Engineer: The target is a TfoX N-terminal domain-containing protein from Pacificibacter.

Target sequence: MKASDKIFTALAMSHKGVDVTQKGKSSVFDHAGNAFAKLGDNRSGFLKLGVSQHAAFVELCAAGAVVAEQQDGWTYLQLNSIDVALLADYIGAAYRSVAPKTRLSF

Starting minibinder sequence: SWLDPNDTPAQRRHKRMLFRAIRRTIEARFRTVRRLRRAGVSRRETERRAQPHVERILRLIDMLL

Predicted structure:
């Protein structure tokens, strides 16, 4: 199943304390001013995966996603190339990379 | 629109409840997948048994539209 802009937005905003800022045609999702996800045009998604970036790239490539590593721990992905369950997992990982650490609930 | 400035207080409360339900369903799926994989259930069967959570997430997102 392919993800869309609406699915990306809903998954990002489902996390606690997420603010969204519109910058041109892009949406930037942050927690306390720390951006963890961006929705671009043309079904482009960006996730701040930090130290997990390479492992995520390998897994996403193996799953058939169109994905690229970018500077400063960001990962580009084409939203119509990734299934919703996997997208939800990586948006969660990006959120946890910037949110205050808490005990894991799962 | 997820954050429509024209939303009434009731509409904003409803959207917050939907976002919380989405988060809870994501967490429930993660726990289910973790439990099944720890029990030795195959990846294919684990994905199949977790599919109702994915379908619920999509239904909840559709209600936000």

Analyst: The target–binder structures are models, and every binding outcome is a prediction drawn from them.

Engineer: What does the swap I22L do in the binder's first helix?

Analyst: It is predicted to weaken binding. Isoleucine rests against target S14. Leucine reaches target A10 as well, but binder F19 loses touch with S14, so the different branching may disturb the neighbouring fit.

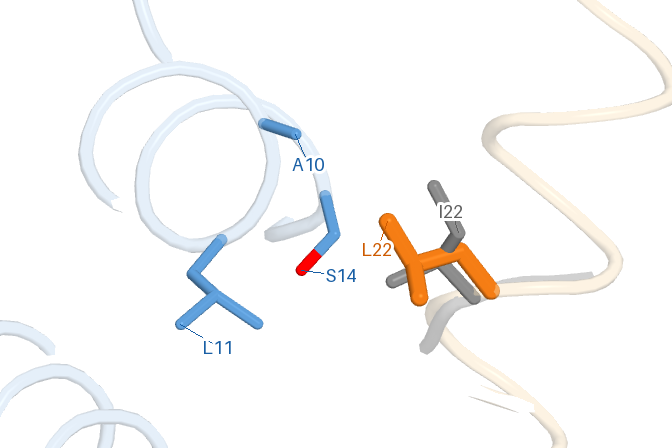
I22L is shown with the old side chain in gray, the new one in orange, and target A10, L11 and S14 in blue. Each close-up shows one of several predicted models, with close polar atoms joined by dashes; the description keeps to bonds found in a majority of the models.

Engineer: And R34M, further along that helix?

Analyst: Predicted binding is about the same. Arginine only grazes target F106 and methionine makes no lasting contact, so little seems to be at stake.

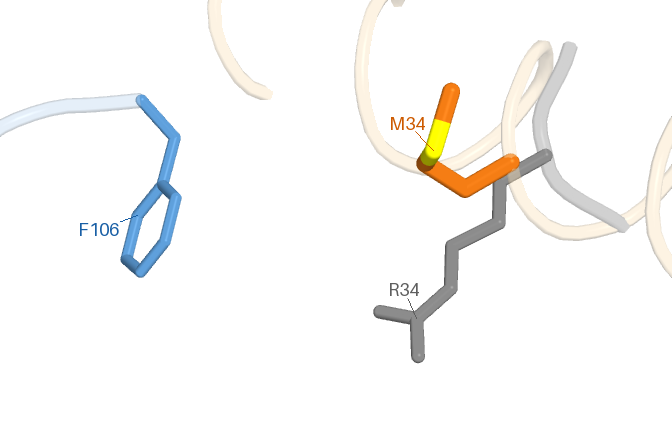
R34M is shown with target F106.

Engineer: What about L58F in the second helix?

Analyst: This mutant is a far poorer predicted binder. Leucine nestles against target I7 and V84, whereas the mutant cannot be placed reliably. The ring may be too bulky for that hydrophobic patch.

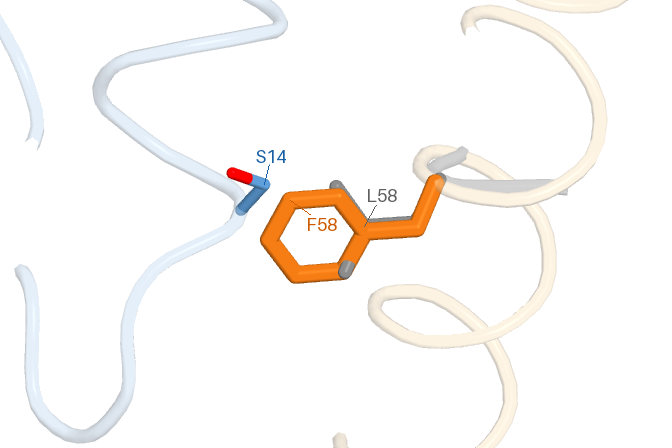
L58F is shown with target S14, the old binder overlaid on the new pose.

Engineer: Back on the first helix, how does R23Q fare?

Analyst: It is predicted to impair binding. Arginine lies against target S14 and K16 and hydrogen-bonds to the S14 backbone. Glutamine bonds to target S14 and H15 and removes the positive charge near K16, so the contacts don't readily explain the loss.

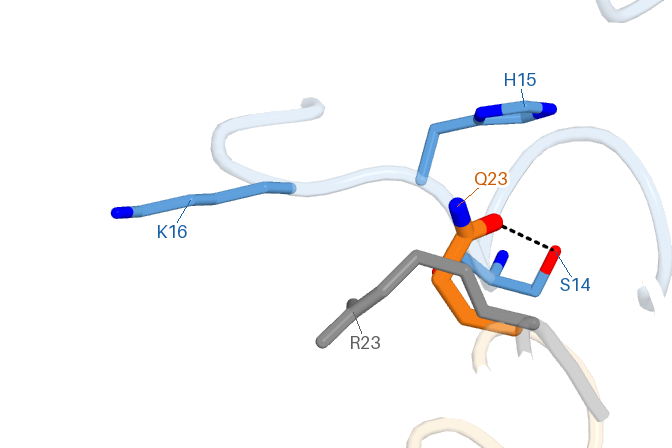
R23Q is shown with target S14, H15 and K16.

Engineer: What if that helix takes F19Y and F30P together?

Analyst: Predicted binding is essentially unchanged. Tyrosine keeps phenylalanine's contacts with target A10, M13 and S14. Proline gives up target F106, and binder R29 loses its salt bridge to target D89. Either those contacts matter little or the swaps offset each other.

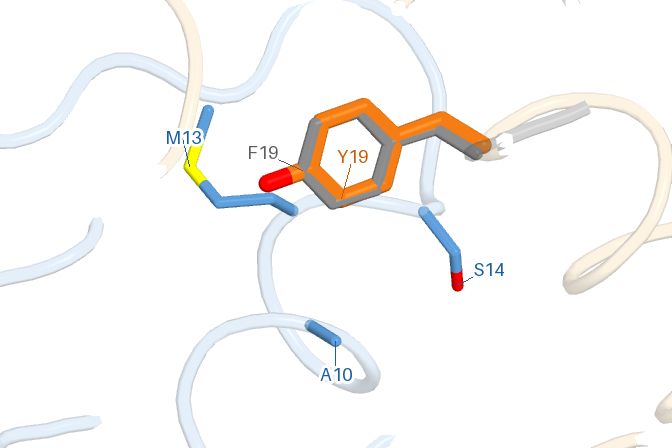
F19Y is shown with target A10, M13 and S14.

Engineer: How about I22S?

Analyst: The mutant is predicted to bind far more weakly. Where isoleucine meets target S14, serine yields no trustworthy pose. Together with the leucine result, this suggests that both hydrophobic bulk and shape count here.

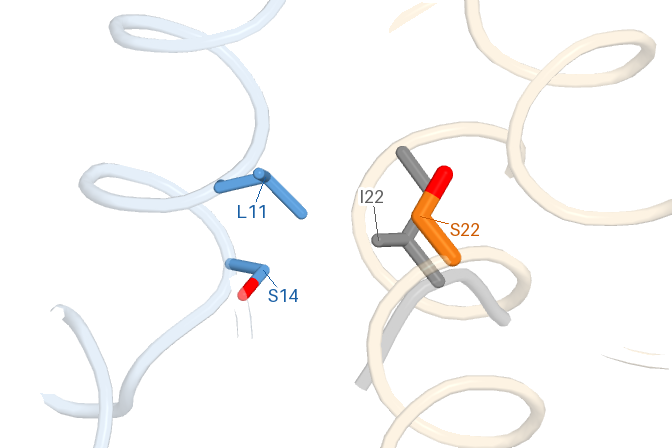
I22S is shown with target L11 and S14.

Engineer: What does R23W do?

Analyst: It is predicted to weaken binding greatly, and the binder's placement becomes uncertain. A rigid indole probably cannot reproduce flexible arginine's hydrogen bond to the target S14 backbone.

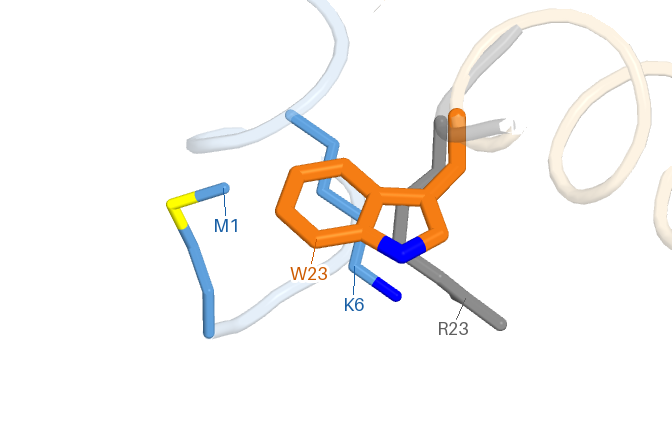
R23W is shown with target M1 and K6, the old binder overlaid on the new pose.

Engineer: And R23L?

Analyst: That is also a much poorer predicted binder, with no dependable pose. Leucine's side chain cannot hydrogen-bond to target S14, which may be why it fares worse than glutamine.

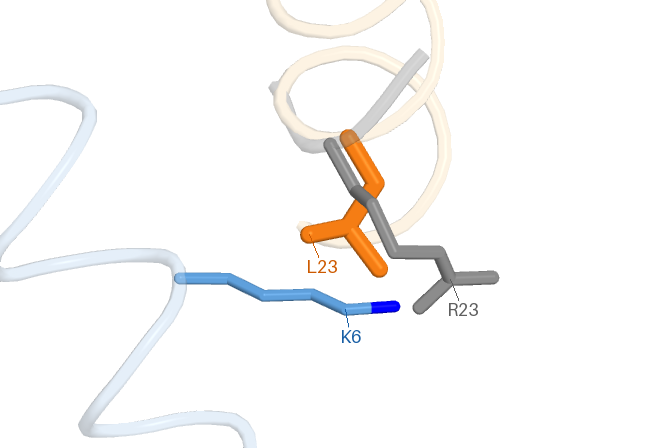
R23L is shown with target K6, the old binder overlaid on the new pose.

Engineer: What about E27D in the first helix, with L65I at the binder's tail?

Analyst: Predicted binding holds about level, so the start remains the running best. Neither acid at 27 steadily engages the target, and isoleucine drops leucine's contact with target K6. Binder L3 and R23 also part from target M13 and K16, respectively, at no evident net cost.

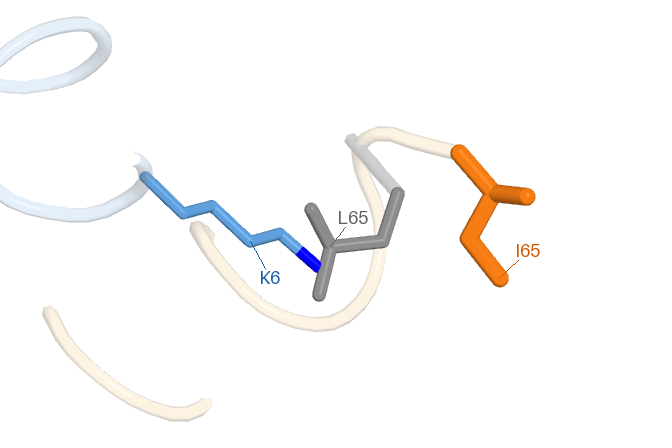
L65I is shown with target K6.

Engineer: How does I61V fare in the second helix?

Analyst: It is predicted to impair binding. Isoleucine touches target I7, A10 and L11. The shorter valine trades L11 for target K6, while binder F19 loses target S14. The missing carbon plausibly loosens the hydrophobic fit.

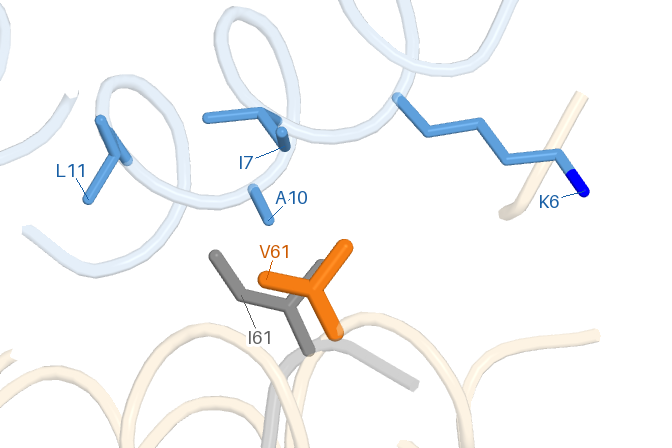
I61V is shown with target K6, I7, A10 and L11.

Engineer: And W2V, in the binder's opening loop?

Analyst: It is predicted to strengthen binding and becomes the running best. Both side chains lean on target K6 and T9, so the contacts leave the gain unexplained.

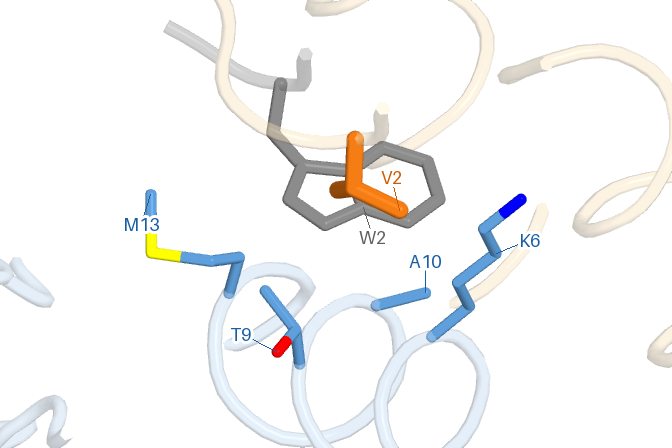
W2V is shown with target K6, T9, A10 and M13.

Engineer: With W2V carried forward, what does R29W do in the first helix?

Analyst: This mutant is a better predicted binder and takes over as the running best. Arginine's salt bridge to target D89 gives way to a ring lying against target V84 and A85, and the pose shifts. Binder R16 gains a hydrogen bond to the target V18 backbone, binder R20 meets target S14, and binder I22 moves from S14 to target A10. Binder L3 leaves target M13, and binder R23 loses its bond to the S14 backbone. Covering the nonpolar patch may help, as may the rearrangement.

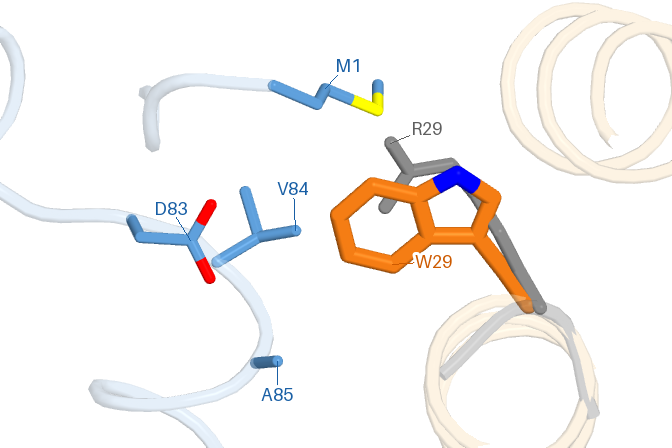
R29W is shown with target M1, D83, V84 and A85, the old binder overlaid on the new pose.

Engineer: What about I26L, a helical turn away?

Analyst: It is predicted to impair binding severely. Both isomers contact target L11 and V84, but binder W29 loses target A85 and binder I57 loses target M1. Binder R16 gains a salt bridge to target D19, and binder F30 reaches V84. Isoleucine's shape may seat the helices better, though the contacts hardly explain so large a drop.

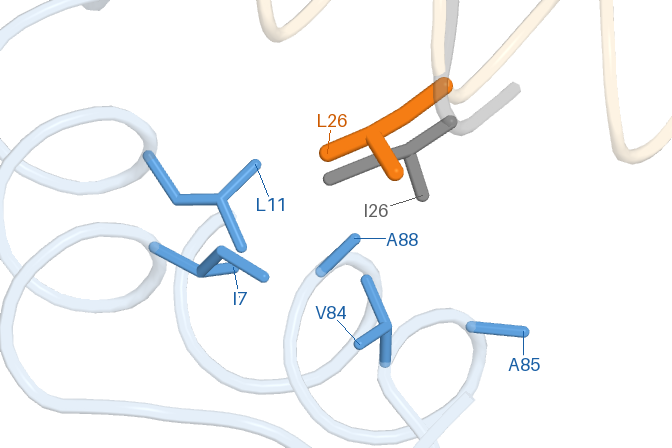
I26L is shown with target I7, L11, V84, A85 and A88.

Engineer: And R16M, earlier in that helix?

Analyst: The mutant is predicted to bind more weakly. Methionine touches target M13 but forfeits arginine's hydrogen bond to the target V18 backbone, apparently the more useful interaction.

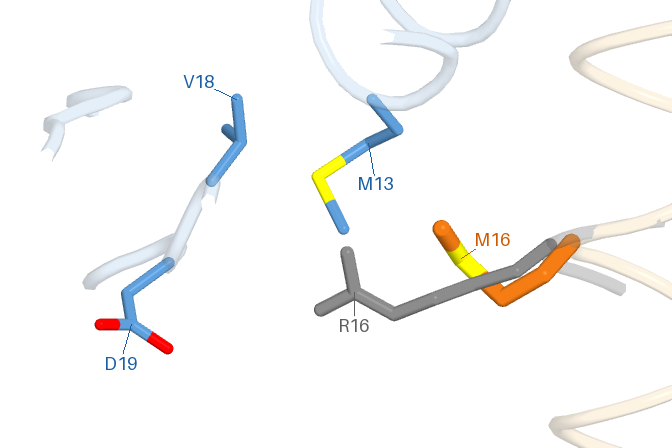
R16M is shown with target M13, V18 and D19.

Engineer: How does R23V fare?

Analyst: It is predicted to weaken binding sharply. In the running best, arginine lies along target L11, S14 and H15 and hydrogen-bonds to S14. Valine gives no reliable pose, probably lacking both the reach and the polarity.

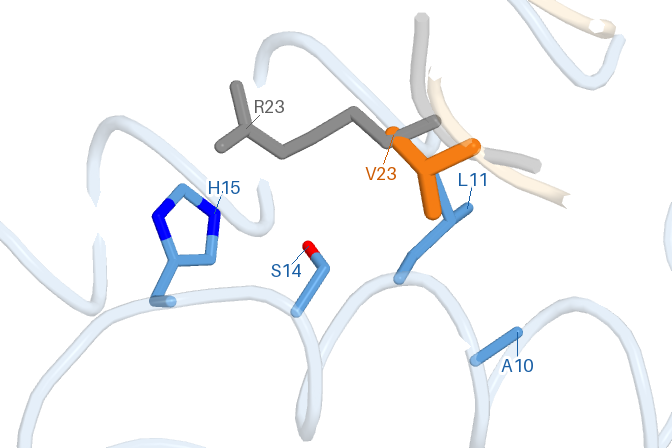
R23V is shown with target A10, L11, S14 and H15.

Engineer: What about L3V in the opening loop, with R20Q in the first helix?

Analyst: The pair makes a poorer predicted binder. Valine keeps leucine's contact with target V20 but loses target T9, while glutamine touches target S14 as arginine does. Shorter reach at 3 could be responsible, but the swaps' effects can't be separated.

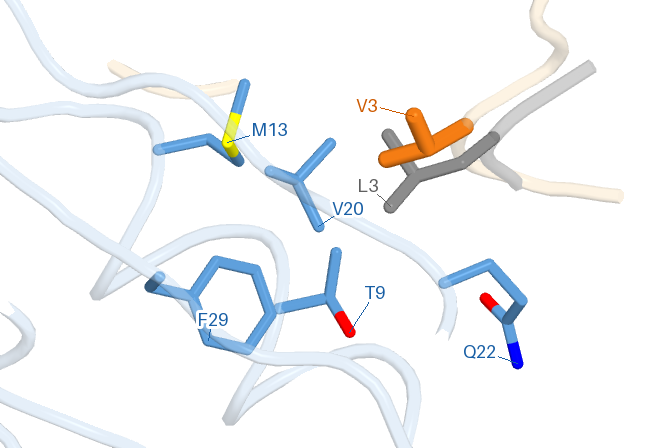
L3V is shown with target T9, M13, V20, Q22 and F29.

Engineer: And F30A with L65D?

Analyst: Together they are predicted to improve binding, and both join the running best. Alanine only brushes target A85, where phenylalanine rests against it. Aspartate replaces leucine's nonpolar contact with a salt bridge to target K6. The charge pairing plausibly helps, though neither swap can be credited alone.

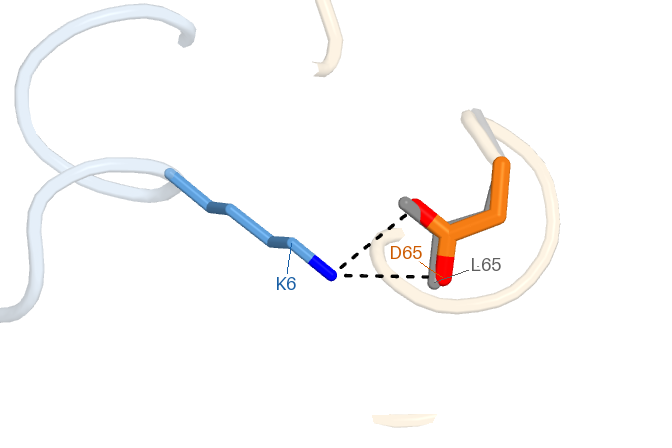
L65D is shown with target K6.

Engineer: Which mutant is best overall?

Analyst: The one carrying W2V, R29W, F30A and L65D. It is predicted to bind far more tightly than the start, and its interface is modelled with confidence.

Its sequence: SVLDPNDTPAQRRHKRMLFRAIRRTIEAWARTVRRLRRAGVSRRETERRAQPHVERILRLIDMLD

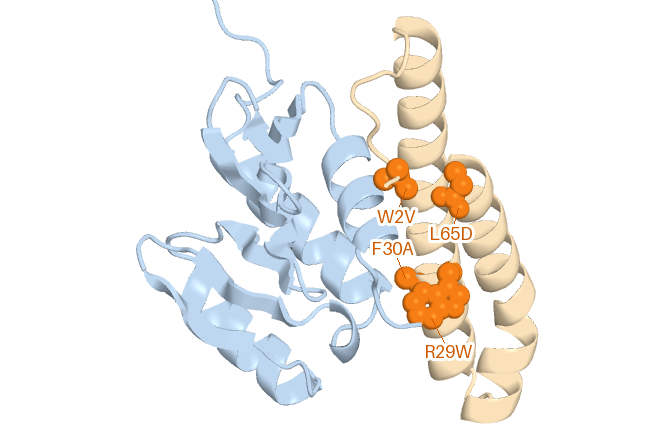
The final complex is shown with the target in pale blue, the binder in pale orange, and side chains that differ from the start as orange spheres.

Engineer: What does this target want from a binder?

Analyst: The predictions favor well-fitted hydrophobic side chains along the target helix from K6 to S14, supplied by binder F19, I22, I26 and I61, with V2 and L3 alongside. They also favor binder W29 over target V84 and A85, and binder L58, which ends up beside target M1. The preferred hydrogen-bonding partners are arginines, at binder 23 for target S14 and at binder 16 for the target V18 backbone. Binder D65 facing target K6 is favored, at least alongside alanine at 30.

They disfavor nonpolar or aromatic replacements at binder 23, and glutamine there to a lesser degree, as well as serine at 22, methionine at 16 and phenylalanine at 58. Even conservative swaps of the interface isoleucines are predicted to weaken binding, most of all I26L.